# Reshaping a nanobody against RPABC3, mutation by mutation

The target is RPABC3, a subunit shared by DNA-directed RNA polymerases I, II and III, here from Exobasidiomycetes.

Target sequence (possibly one domain of the protein): MSASSPILYEVGLAIKNIDPDGKKFDRVSRIVLECPTDSSIKVLLDVAVDLYPLQIGRSINMKLTNSLDRGAGRMDEVSLAERNKDAWRLNGPSLADEADYVMHGKIYKYDETASTIVTAYGSFGGLLMALTAEADTLSRLTVGGNVFLLLK

Starting nanobody, numbered sequentially along the chain: QVQLVESGGGSVQAGGSLRLSCAASGQTSSVISYGWFRQAPGKEREGVAALNVFDGYTYYADSVKGRFTVSLDNAKNTVYLQMNSLKPEDTALYYCAAWALIISGGHWGDASIYWGQGTQVTVSA

Predicted structure:
């Protein structure tokens, strides 16, 4: 039996800027994140600041997943209908238990502006993500795909 | 570059309605959200409404919820603010804003906010 990983993308990042373009509405900040070990990776992310304190230089682990289940659960618990309705509220092993911040949304668009680098756009109830990375590392993210975004 | 031109401001009595328009031009395909801000004399600029271009989600300041509606006509690249039940406290210079992600060489260099020149709204008692 091969375990299916719910993790579609994972990257370590550092906050480089908070609200670089000026004021936002009271409860949301837009942050710029960069990968210290890979200059091709850059993220713009809207965050509900009441739930996740922000500081320049903070190290963040970001995961994009198609499920909050760890993917190593019992076979009889892999019902997509049962898991998708209230993934945040499941009792048992959950990726959300390891995260400080979780959002649910969709991937809406890819821009390909170079042959190997793309930008994927996601939105989580109005909160934007723009994720630039090597195209082959984003291959599991699909337009219209539901995703959870987790920050630790 | 994104250029924004507001229109539709004016004077109205309390309880009245106005619709502001914001025509966007230039690199509008790079815009990720639009917003309306306002600034009354002697006060700081404050957010009024915003719209995410991808999922259509809208956000409003508490002071205008239920009275104002932001919308986008993608075909015309025009953002609207419908303002109903206007109060003297809504008197301000109203600005359209656009957040854009300009991509060059496979990367975005800056996320930038672009502002219009503003349109005056005056609500008399």
């Amino acid at each position: 039996m091969s375990a299916s990983s719910p993790i579609l993308y994972e990257v370590g990042l550092a906050i480089k800027n908070i609200d670089p373009d000026g004021k936002k509405f009271d409860r949301v900040s837009r942050i710029v994140l960069e990968c210290p070990t890979d200059s091709s990776i850059k993220v713009l992310l809207d965050v509900a600041v009441d739930l996740y304190p922000l500081q320049i230089g903070r190290s963040i682990n970001m995961k994009l997943t198609n499920s909050l289940d760890r993917g190593a659960g019992r076979m009889d618990e892999v019902s997509l209908a049962e898991r998708n309705k209230d993934a945040w509220r499941l009792n048992g092993p959950s990726l959300a238990d390891e995260a400080d911040y979780v959002m649910h949304g969709k991937i809406y668009k890819y821009d390909e502006t170079a042959s190997t680098i793309v930008t994927a756009y996601g939105s989580f109830g109005g909160l934007l993500m723009a994720l630039t990375a090597e195209a082959d590392t984003l291959s599991r993210l699909t337009v219209g795909g539901n995703v959870f975004l987790l920050l630790k | 570059q994104v250029q924004l031109v507001e229109s539709g401001g004016g004077s109205v009595q309390a309880g009245g309605s106005l619709r502001l328009s914001c025509a966007a031009s230039g690199q509008t395909s790079s815009v990720i959200s639009y917003g309306w801000f306002r600034q009354a004399p002697g006060k700081e600029r404050e957010g009024v409404a915003a719209l995410n271009v991808f999922d259509g989600y809208t956000y409003y300041a508490d002071s205008v919820k239920g009275r104002f509606t932001v919308s986008l006509d993608n075909a015309k690249n025009t953002v609207y603010l419908q303002m109903n039940s206007l109060k003297p406290e809504d008197t301000a210079l109203y600005y359209c804003a656009a957040w854009a992600l300009i991509i060059s060489g496979g990367h975005w260099g800056d996320a930038s906010i672009y502002w219009g020149q503003g349109t005056q709204v005056t609500v008399s008692a």

Every structure and outcome below is computed: the verdicts reflect predicted interface quality, and no experiment backs them.

## Trp108Phe/Asp110Glu

Both mutations fell in CDR3. In the baseline, which here was the starting nanobody, Trp108 lay against the target's Val32, Lys42, Val43 and Leu44. It also hydrogen-bonded Thr132, and its backbone hydrogen-bonded Lys42. Asp110 had no steady contact with the target.

This mutant was predicted to underperform the baseline by a wide margin, so the baseline stayed. The model gave no reliable placement for the new side chains, and the contacts don't explain why two fairly conservative swaps did so badly together.

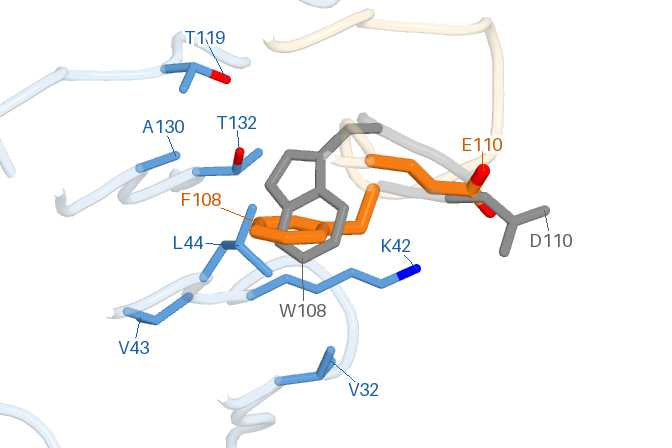
Trp108Phe and Asp110Glu near the target's Val32, Lys42, Val43, Leu44, Thr119, Ala130 and Thr132, with old side chains in gray, new ones in orange and target residues in blue. Here and below, any dashes link polar atoms that lie close in one sampled model; the text counts only contacts that most of the models share.

## Tyr57Gly/Tyr59Arg/Gly109Pro/Ala111Pro

Two mutations changed CDR2 and two changed CDR3. Tyr57 rested on the target's Gly125 and Gly126, and Tyr59 on its Phe25. Gly109 made only slight contact with Lys42, and Ala111 only slight contact with Asp21 and Leu44.

The mutant was predicted to grip the target far less firmly than the baseline, which was kept. No dependable pose came out, so there were no new contacts to read. One likely factor is that glycine has no side chain to replace the Tyr57 ring over the two target glycines, though the other three mutations may matter as much.

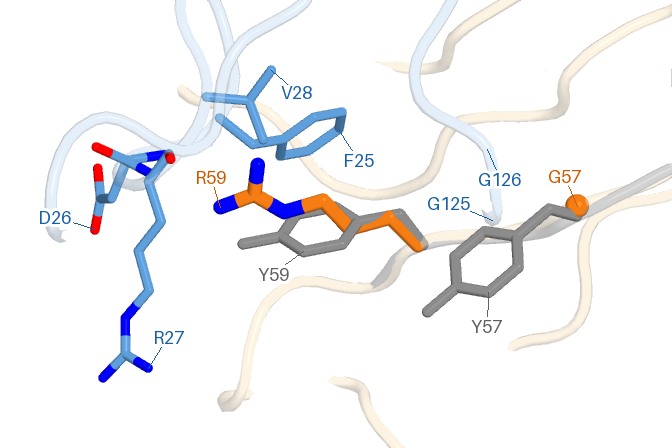
Tyr59Arg and Tyr57Gly, with the mutant laid onto the baseline's pose, near the target's Phe25, Asp26, Arg27, Val28, Gly125 and Gly126.

## Asp55Pro/Tyr57Trp

These neighbors sit in CDR2. Asp55 touched the target's Tyr108 and Ser123, and its side chain hydrogen-bonded both Ser123 and the backbone of Gly126. Tyr57 covered Gly125 and Gly126.

The predicted effect was strongly unfavorable for binding, and the baseline was unchanged. The model could not settle on a pose. Proline's side chain can neither carry a charge nor form hydrogen bonds, so the loss of Asp55's polar contacts probably contributed. The larger ring at position 57 can't be judged separately.

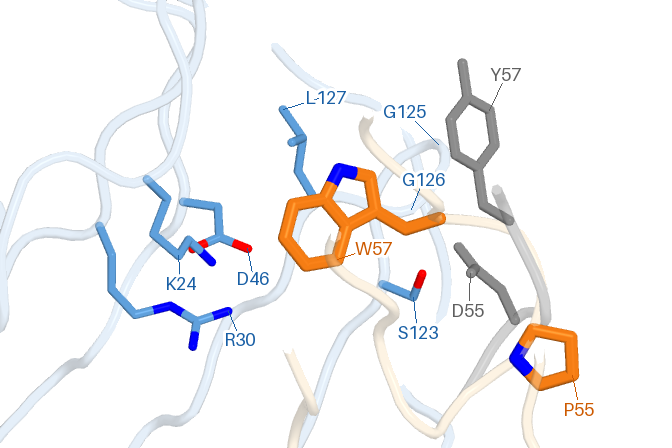
Asp55Pro and Tyr57Trp near the target's Lys24, Arg30, Asp46, Ser123, Gly125, Gly126 and Leu127.

## Ser33Gly/Trp99Glu/Trp108Phe/Ala111Ser

One mutation was in CDR1 and three were in CDR3. Ser33 grazed the target's Arg30, while Trp99 stacked more fully against that same residue. Trp108 had its contacts with Val32, Lys42, Val43 and Leu44, plus the hydrogen bonds to Thr132 and, through its backbone, to Lys42. Ala111 lay at the edge of Asp21 and Leu44.

The mutant was predicted to outperform the baseline, and it became the new one. The pose shifted. Glu99 formed salt bridges with Lys24 and Arg30, and Ser111 hydrogen-bonded Asp21 through both its backbone and its side chain. Phe108 kept the contacts with Val32, Lys42, Val43 and Leu44 but lost both of Trp108's hydrogen bonds, and Gly33 had no steady contact. Elsewhere, Asp55 gained a hydrogen bond to the backbone of Gly125, Leu101 moved from Tyr121 to Leu44, and Asp110 came close to Asp21, a like charge. A negative side chain facing two positive ones is a plausible source of the gain, but the four mutations were not separated.

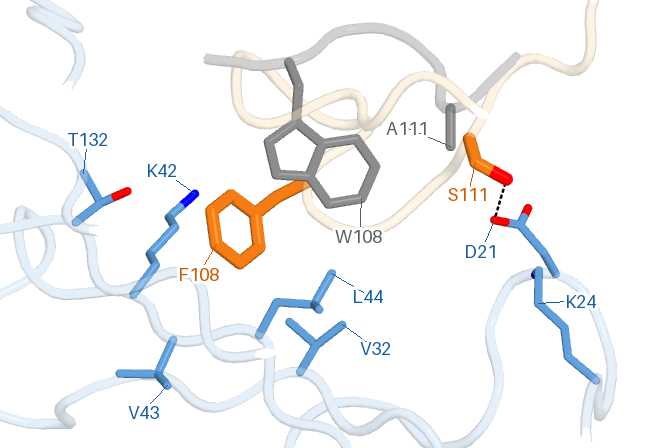
Trp108Phe and Ala111Ser, with the old binder laid onto the new pose, near the target's Asp21, Lys24, Val32, Lys42, Val43, Leu44 and Thr132.

## Glu99Leu/Phe108Trp/Asp110Glu/Ser111Asp

All four mutations were in CDR3. Glu99 held its salt bridges to the target's Lys24 and Arg30, and Phe108 sat against Val32, Lys42, Val43 and Leu44. Asp110 was near the like-charged Asp21, which Ser111 hydrogen-bonded.

This mutant was predicted to hold the target much less firmly than the baseline, which was retained. Its pose was too uncertain to yield contacts. Leucine has no charge to offer Lys24 and Arg30, which may explain part of the drop.

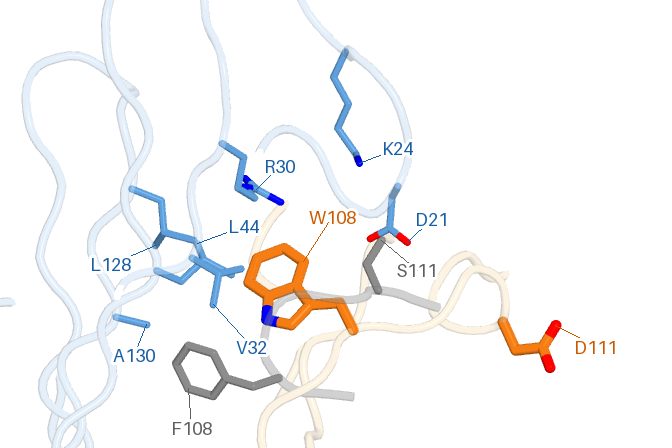
Phe108Trp and Ser111Asp, with the mutant laid onto the baseline's pose, near the target's Asp21, Lys24, Arg30, Val32, Leu44, Leu128 and Ala130.

## Asp55Thr/Tyr59Phe

Both positions are in CDR2. Asp55 contacted the target's Tyr108 and Ser123, and its side chain hydrogen-bonded Ser123 and the backbones of Gly125 and Gly126. Tyr59 touched Phe25.

The pair was modelled as strongly unfavorable for binding, leaving the baseline in place. Again there was no pose to trust. Threonine can form hydrogen bonds but is uncharged, and it may not reproduce the set that Asp55 made.

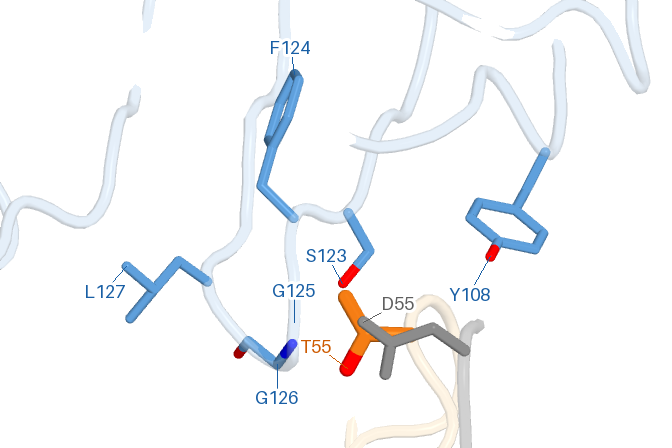
Asp55Thr, with the mutant laid onto the baseline's pose, near the target's Tyr108, Ser123, Phe124, Gly125, Gly126 and Leu127.

## Phe108Glu/Ser111Glu

These CDR3 mutations each brought in a negative charge. Phe108 was pressed against the target's Val32, Lys42, Val43 and Leu44, and Ser111 hydrogen-bonded Asp21 through backbone and side chain.

Set against the baseline, the mutant was predicted to fall far short, and the baseline stood. This time the contacts were visible. Glu108 had only slight contact with Glu34 and Lys42, having lost Val32, Val43 and Leu44. Glu111 reached a salt bridge with Arg30 but lay against the like-charged Asp21. The likely problem is that a charged side chain is a poor replacement for a greasy ring beside valines and a leucine.

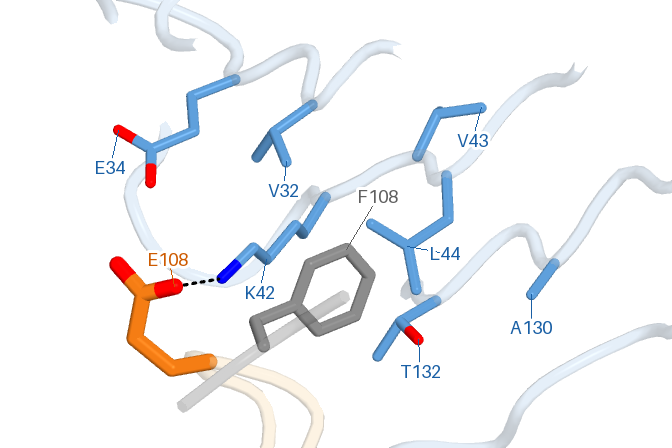
Phe108Glu near the target's Val32, Glu34, Lys42, Val43, Leu44, Ala130 and Thr132.

## Ser29Tyr/Asn52Asp/Tyr57Ser/Phe108Leu

This set spanned all three CDRs. Ser29, in CDR1, hydrogen-bonded the target's Lys109 through its backbone. In CDR2, Asn52 lay on Gly126 and hydrogen-bonded Ser123 and the Gly126 backbone, while Tyr57 covered Gly125 and Gly126. Phe108, in CDR3, filled its place beside Val32, Lys42, Val43 and Leu44.

The predicted grip was far weaker than the baseline's, and nothing was carried forward. The model offered no credible arrangement of the new residues. Leucine is greasy but smaller than phenylalanine and not aromatic, so it may fill the space at position 108 less well. With four mutations at once, that is only one candidate.

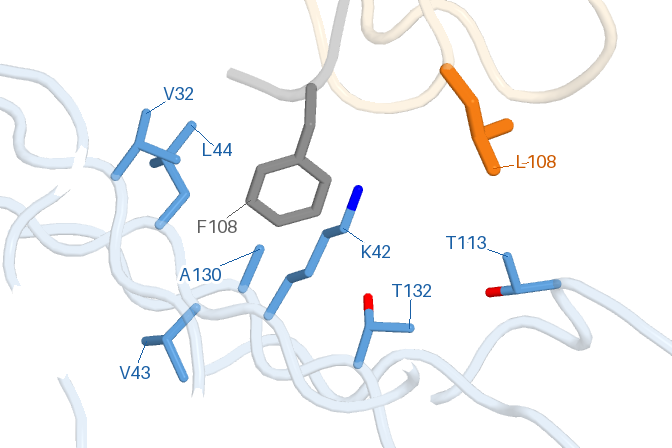
Phe108Leu, with the mutant laid onto the baseline's pose, near the target's Val32, Lys42, Val43, Leu44, Thr113, Ala130 and Thr132.

## Tyr59Thr/Asp110Glu

One mutation was in CDR2 and one in CDR3. Tyr59 leaned on the target's Phe25, and Asp110 sat near the like-charged Asp21.

The predicted effect was favorable for binding, and this mutant became the baseline. Thr59 made no steady contact, Glu110 remained close to Asp21, and Glu99 now came near Asp21 too. None of these changes looks like an obvious improvement, so the contacts leave the gain unexplained. They do suggest that the Tyr59 contact was dispensable in this setting.

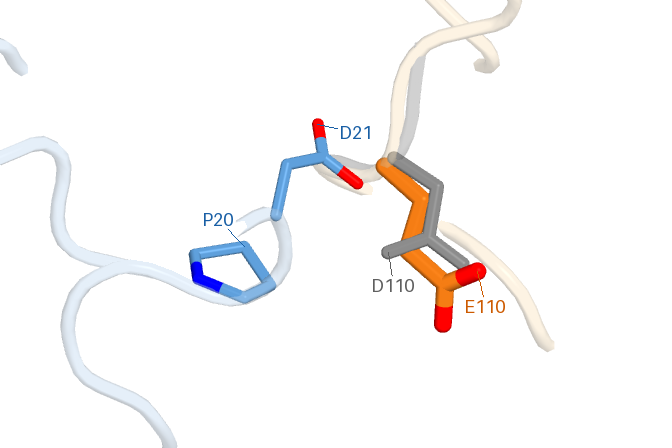
Asp110Glu near the target's Pro20 and Asp21.

## Ser29Tyr/Phe54Leu/Phe108Glu/Glu110Gly

The backbone of Ser29 hydrogen-bonded the target's Lys109. Phe54, in CDR2, nestled among Tyr108, Lys109, Tyr121 and Leu128. In CDR3, Phe108 contacted Val32, Lys42, Val43 and Leu44, and Glu110 was near Asp21.

This mutant was predicted to do much worse than the baseline, which remained. No pose was firm enough to interpret. Both phenylalanines were lost, and with them two aromatic contacts, which probably hurt. Removing the acid beside Asp21 brought no visible rescue.

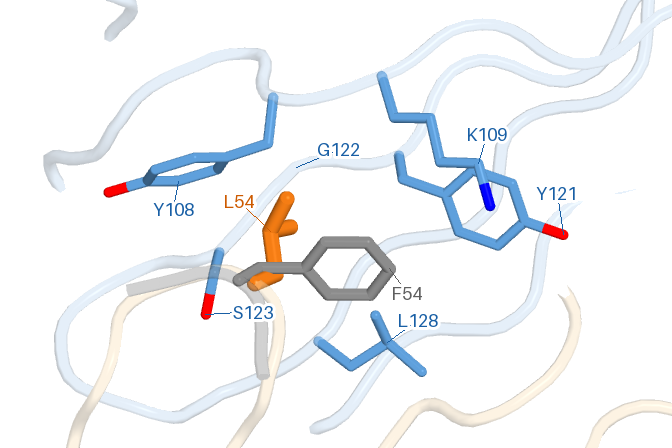
Phe54Leu, with the mutant laid onto the baseline's pose, near the target's Tyr108, Lys109, Tyr121, Gly122, Ser123 and Leu128.

## Asn52Tyr/Asp55Tyr/Tyr57His/Ser111Tyr

Three CDR2 positions and one in CDR3 changed. Asn52 and Asp55 both hydrogen-bonded the target's Ser123 and nearby glycine backbone: Gly126 for Asn52, Gly125 and Gly126 for Asp55. Tyr57 sat over those glycines, and Ser111 hydrogen-bonded Asp21.

The modelled binder gripped the target far less firmly than the baseline did, so the baseline held. Its pose was unresolved. Tyrosine is much bulkier than asparagine or aspartate, and two of them may crowd a surface that had suited small polar groups.

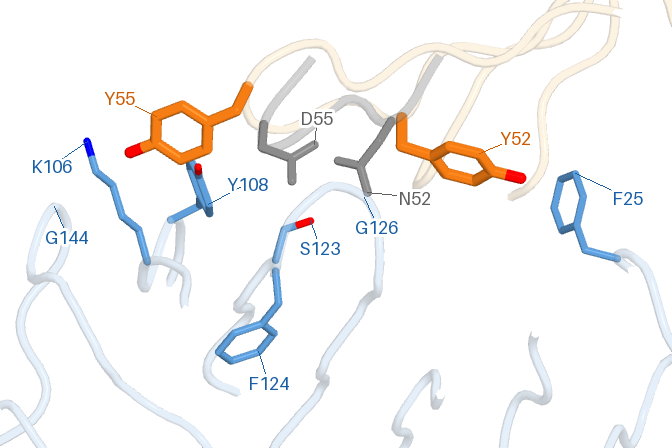
Asp55Tyr and Asn52Tyr, with the mutant laid onto the baseline's pose, near the target's Phe25, Lys106, Tyr108, Ser123, Phe124, Gly126 and Gly144.

## Phe54Ser/Tyr57Leu

Both mutations replaced a CDR2 ring. Phe54 touched the target's Tyr108, Lys109, Tyr121 and Leu128, and Tyr57 touched Gly125 and Gly126.

The change was predicted to be highly unfavorable for binding, and the baseline carried on. The model found no convincing pose. Serine is small and polar, a weak substitute for phenylalanine beside two tyrosines and a leucine, though the loss at position 57 may share the blame.

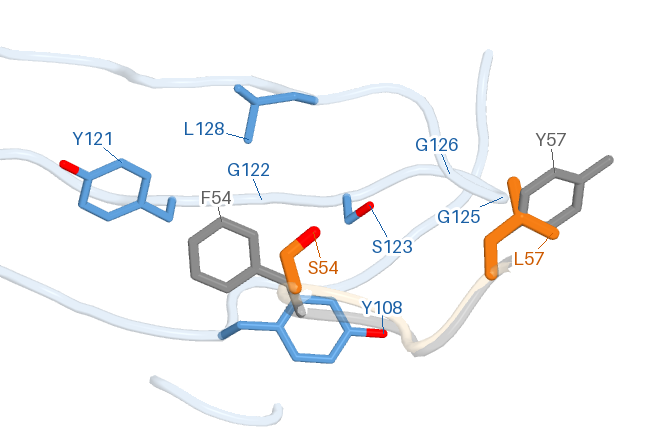
Phe54Ser and Tyr57Leu, with the mutant laid onto the baseline's pose, near the target's Tyr108, Tyr121, Gly122, Ser123, Gly125, Gly126 and Leu128.

## Ile32Tyr/Leu101Gly

Ile32, in CDR1, had light contact with the target's Arg30 and Leu128. Leu101, in CDR3, lay against Leu44.

Measured against the baseline, this mutant was predicted to underperform badly, and it was dropped. The pose shifted. Tyr32 did gain contact with Tyr121 and Leu128, and binder residues Ala50 and Thr59 reached Phe25 while Phe37 reached Lys24. But Gly101 kept only a faint touch on Tyr121, Ile103 lost Tyr121, and Phe108 lost Val32. Glycine's missing side chain probably left a gap beside Leu44 that the new contacts did not make up for.

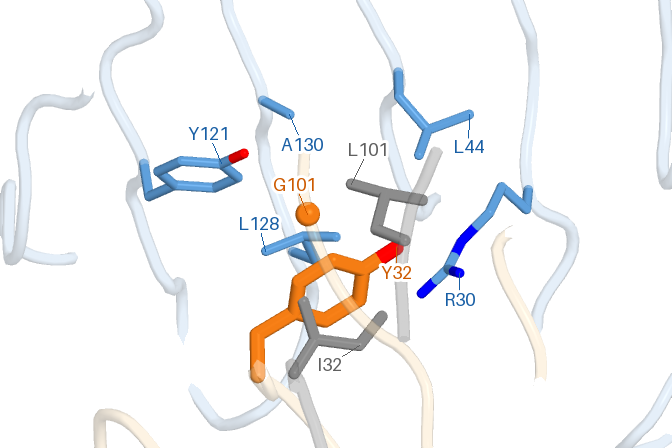
Ile32Tyr and Leu101Gly near the target's Arg30, Leu44, Tyr121, Leu128 and Ala130.

## Glu99Leu/Ile103Ser/Gly105Trp/Ser111Asp

All four mutations were in CDR3. Glu99 bridged to the target's Lys24 and Arg30 while sitting near Asp21. Ile103 contacted Thr119 and Tyr121, Gly105 brushed Lys42, and Ser111 hydrogen-bonded Asp21.

The predicted hold on the target was much looser than the baseline's, and the baseline was kept. No trustworthy pose emerged. Losing Glu99's charge opposite Lys24 and Arg30 is again a reasonable suspect, but not an isolated one.

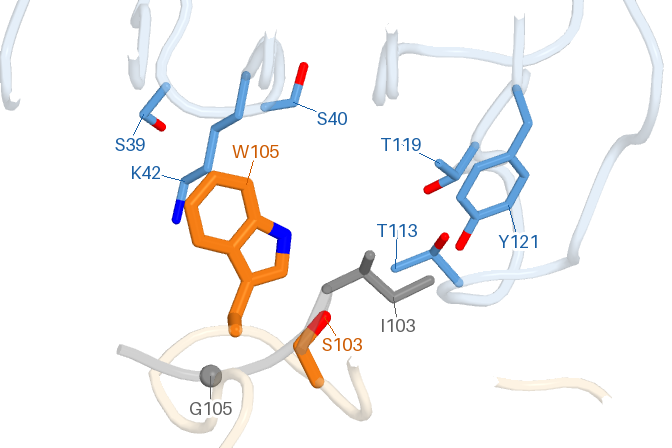
Gly105Trp and Ile103Ser, with the mutant laid onto the baseline's pose, near the target's Ser39, Ser40, Lys42, Thr113, Thr119 and Tyr121.

## Ile32Tyr/Phe54Tyr

Ile32 made its light contact with the target's Arg30 and Leu128, and Phe54 sat among Tyr108, Lys109, Tyr121 and Leu128.

The computed effect was severely unfavorable for binding, and the baseline did not change. The new side chains could not be placed with confidence. Tyr54 keeps the aromatic ring but adds a polar hydroxyl, which may not be tolerated there. Tyr32 could equally be responsible.

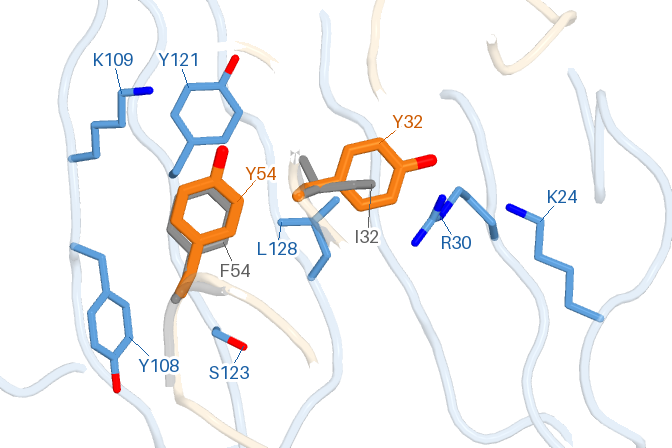
Phe54Tyr and Ile32Tyr, with the mutant laid onto the baseline's pose, near the target's Lys24, Arg30, Tyr108, Lys109, Tyr121, Ser123 and Leu128.

## Phe54Pro/Asp55Ser/Ile103Leu/Gly109Leu

Phe54 and Asp55 held their CDR2 contacts, the first with the target's Tyr108, Lys109, Tyr121 and Leu128, the second with Tyr108, Ser123 and the backbones of Gly125 and Gly126. In CDR3, Ile103 touched Thr119 and Tyr121, and Gly109 passed close to Pro20, Asp21, Arg30, Val32 and Leu44.

The mutant was predicted to trail the baseline by a large margin, and the baseline stood. There was no usable pose. Proline lacks the aromatic ring that Phe54 supplied, a likely part of the loss among four simultaneous changes.

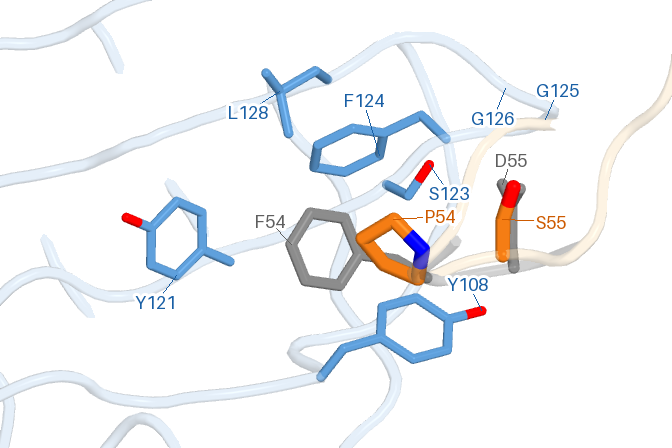
Phe54Pro and Asp55Ser, with the mutant laid onto the baseline's pose, near the target's Tyr108, Tyr121, Ser123, Phe124, Gly125, Gly126 and Leu128.

## The best design

The overall best was the Tyr59Thr/Asp110Glu mutant, which also carries Ser33Gly, Trp99Glu, Trp108Phe and Ala111Ser. It was predicted to bind far better than the starting nanobody, with moderate confidence in the modelled interface.

Final sequence: QVQLVESGGGSVQAGGSLRLSCAASGQTSSVIGYGWFRQAPGKEREGVAALNVFDGYTTYADSVKGRFTVSLDNAKNTVYLQMNSLKPEDTALYYCAAEALIISGGHFGESSIYWGQGTQVTVSA

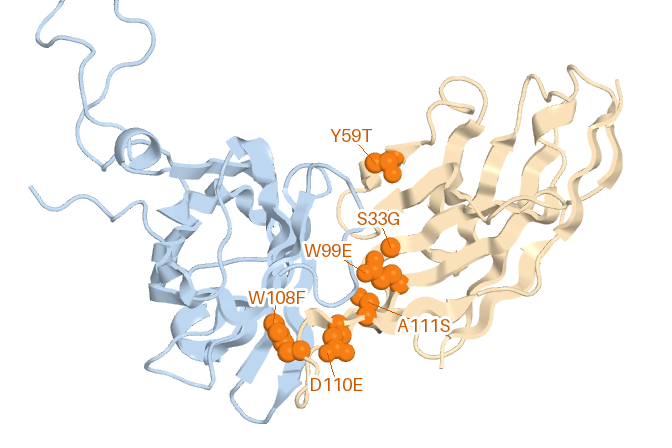
The whole final complex, with the target in pale blue, the binder in pale orange and the side chains that differ from the start as orange spheres.

## What this target wants from a binder

The predictions favor a CDR2 that combines rings with small polar groups. Position 54 calls for phenylalanine, set among the target's Tyr108, Lys109, Tyr121 and Leu128; sets containing leucine, serine, tyrosine or proline there all fared far worse. Asn52 and Asp55 supply hydrogen bonds to Ser123 and the nearby glycine backbone, and no set that replaced either one held up. Tyr57 belongs over Gly125 and Gly126. Position 59 is more forgiving, since threonine appeared in the best design without a steady contact.

In CDR3, position 108 favors an aromatic side chain beside Val32, Val43 and Leu44. Phenylalanine is in the best design and tryptophan was in the starting one, while sets with glutamate or leucine lost badly. Glutamate at 99 suits Lys24 and Arg30, and serine at 111 suits Asp21. Leu101 and Ile103 add greasy contacts that seem worth keeping.

The things to avoid are polar or charged replacements for the buried rings, bulk in place of Asn52 or Asp55, and the loss of Glu99's charge. Context matters too: Asp110Glu appeared in losing sets as well as in the best design, despite lying near the like-charged Asp21. Because every mutant changed at least two residues, these are preferences drawn from combinations, not proven effects of single mutations.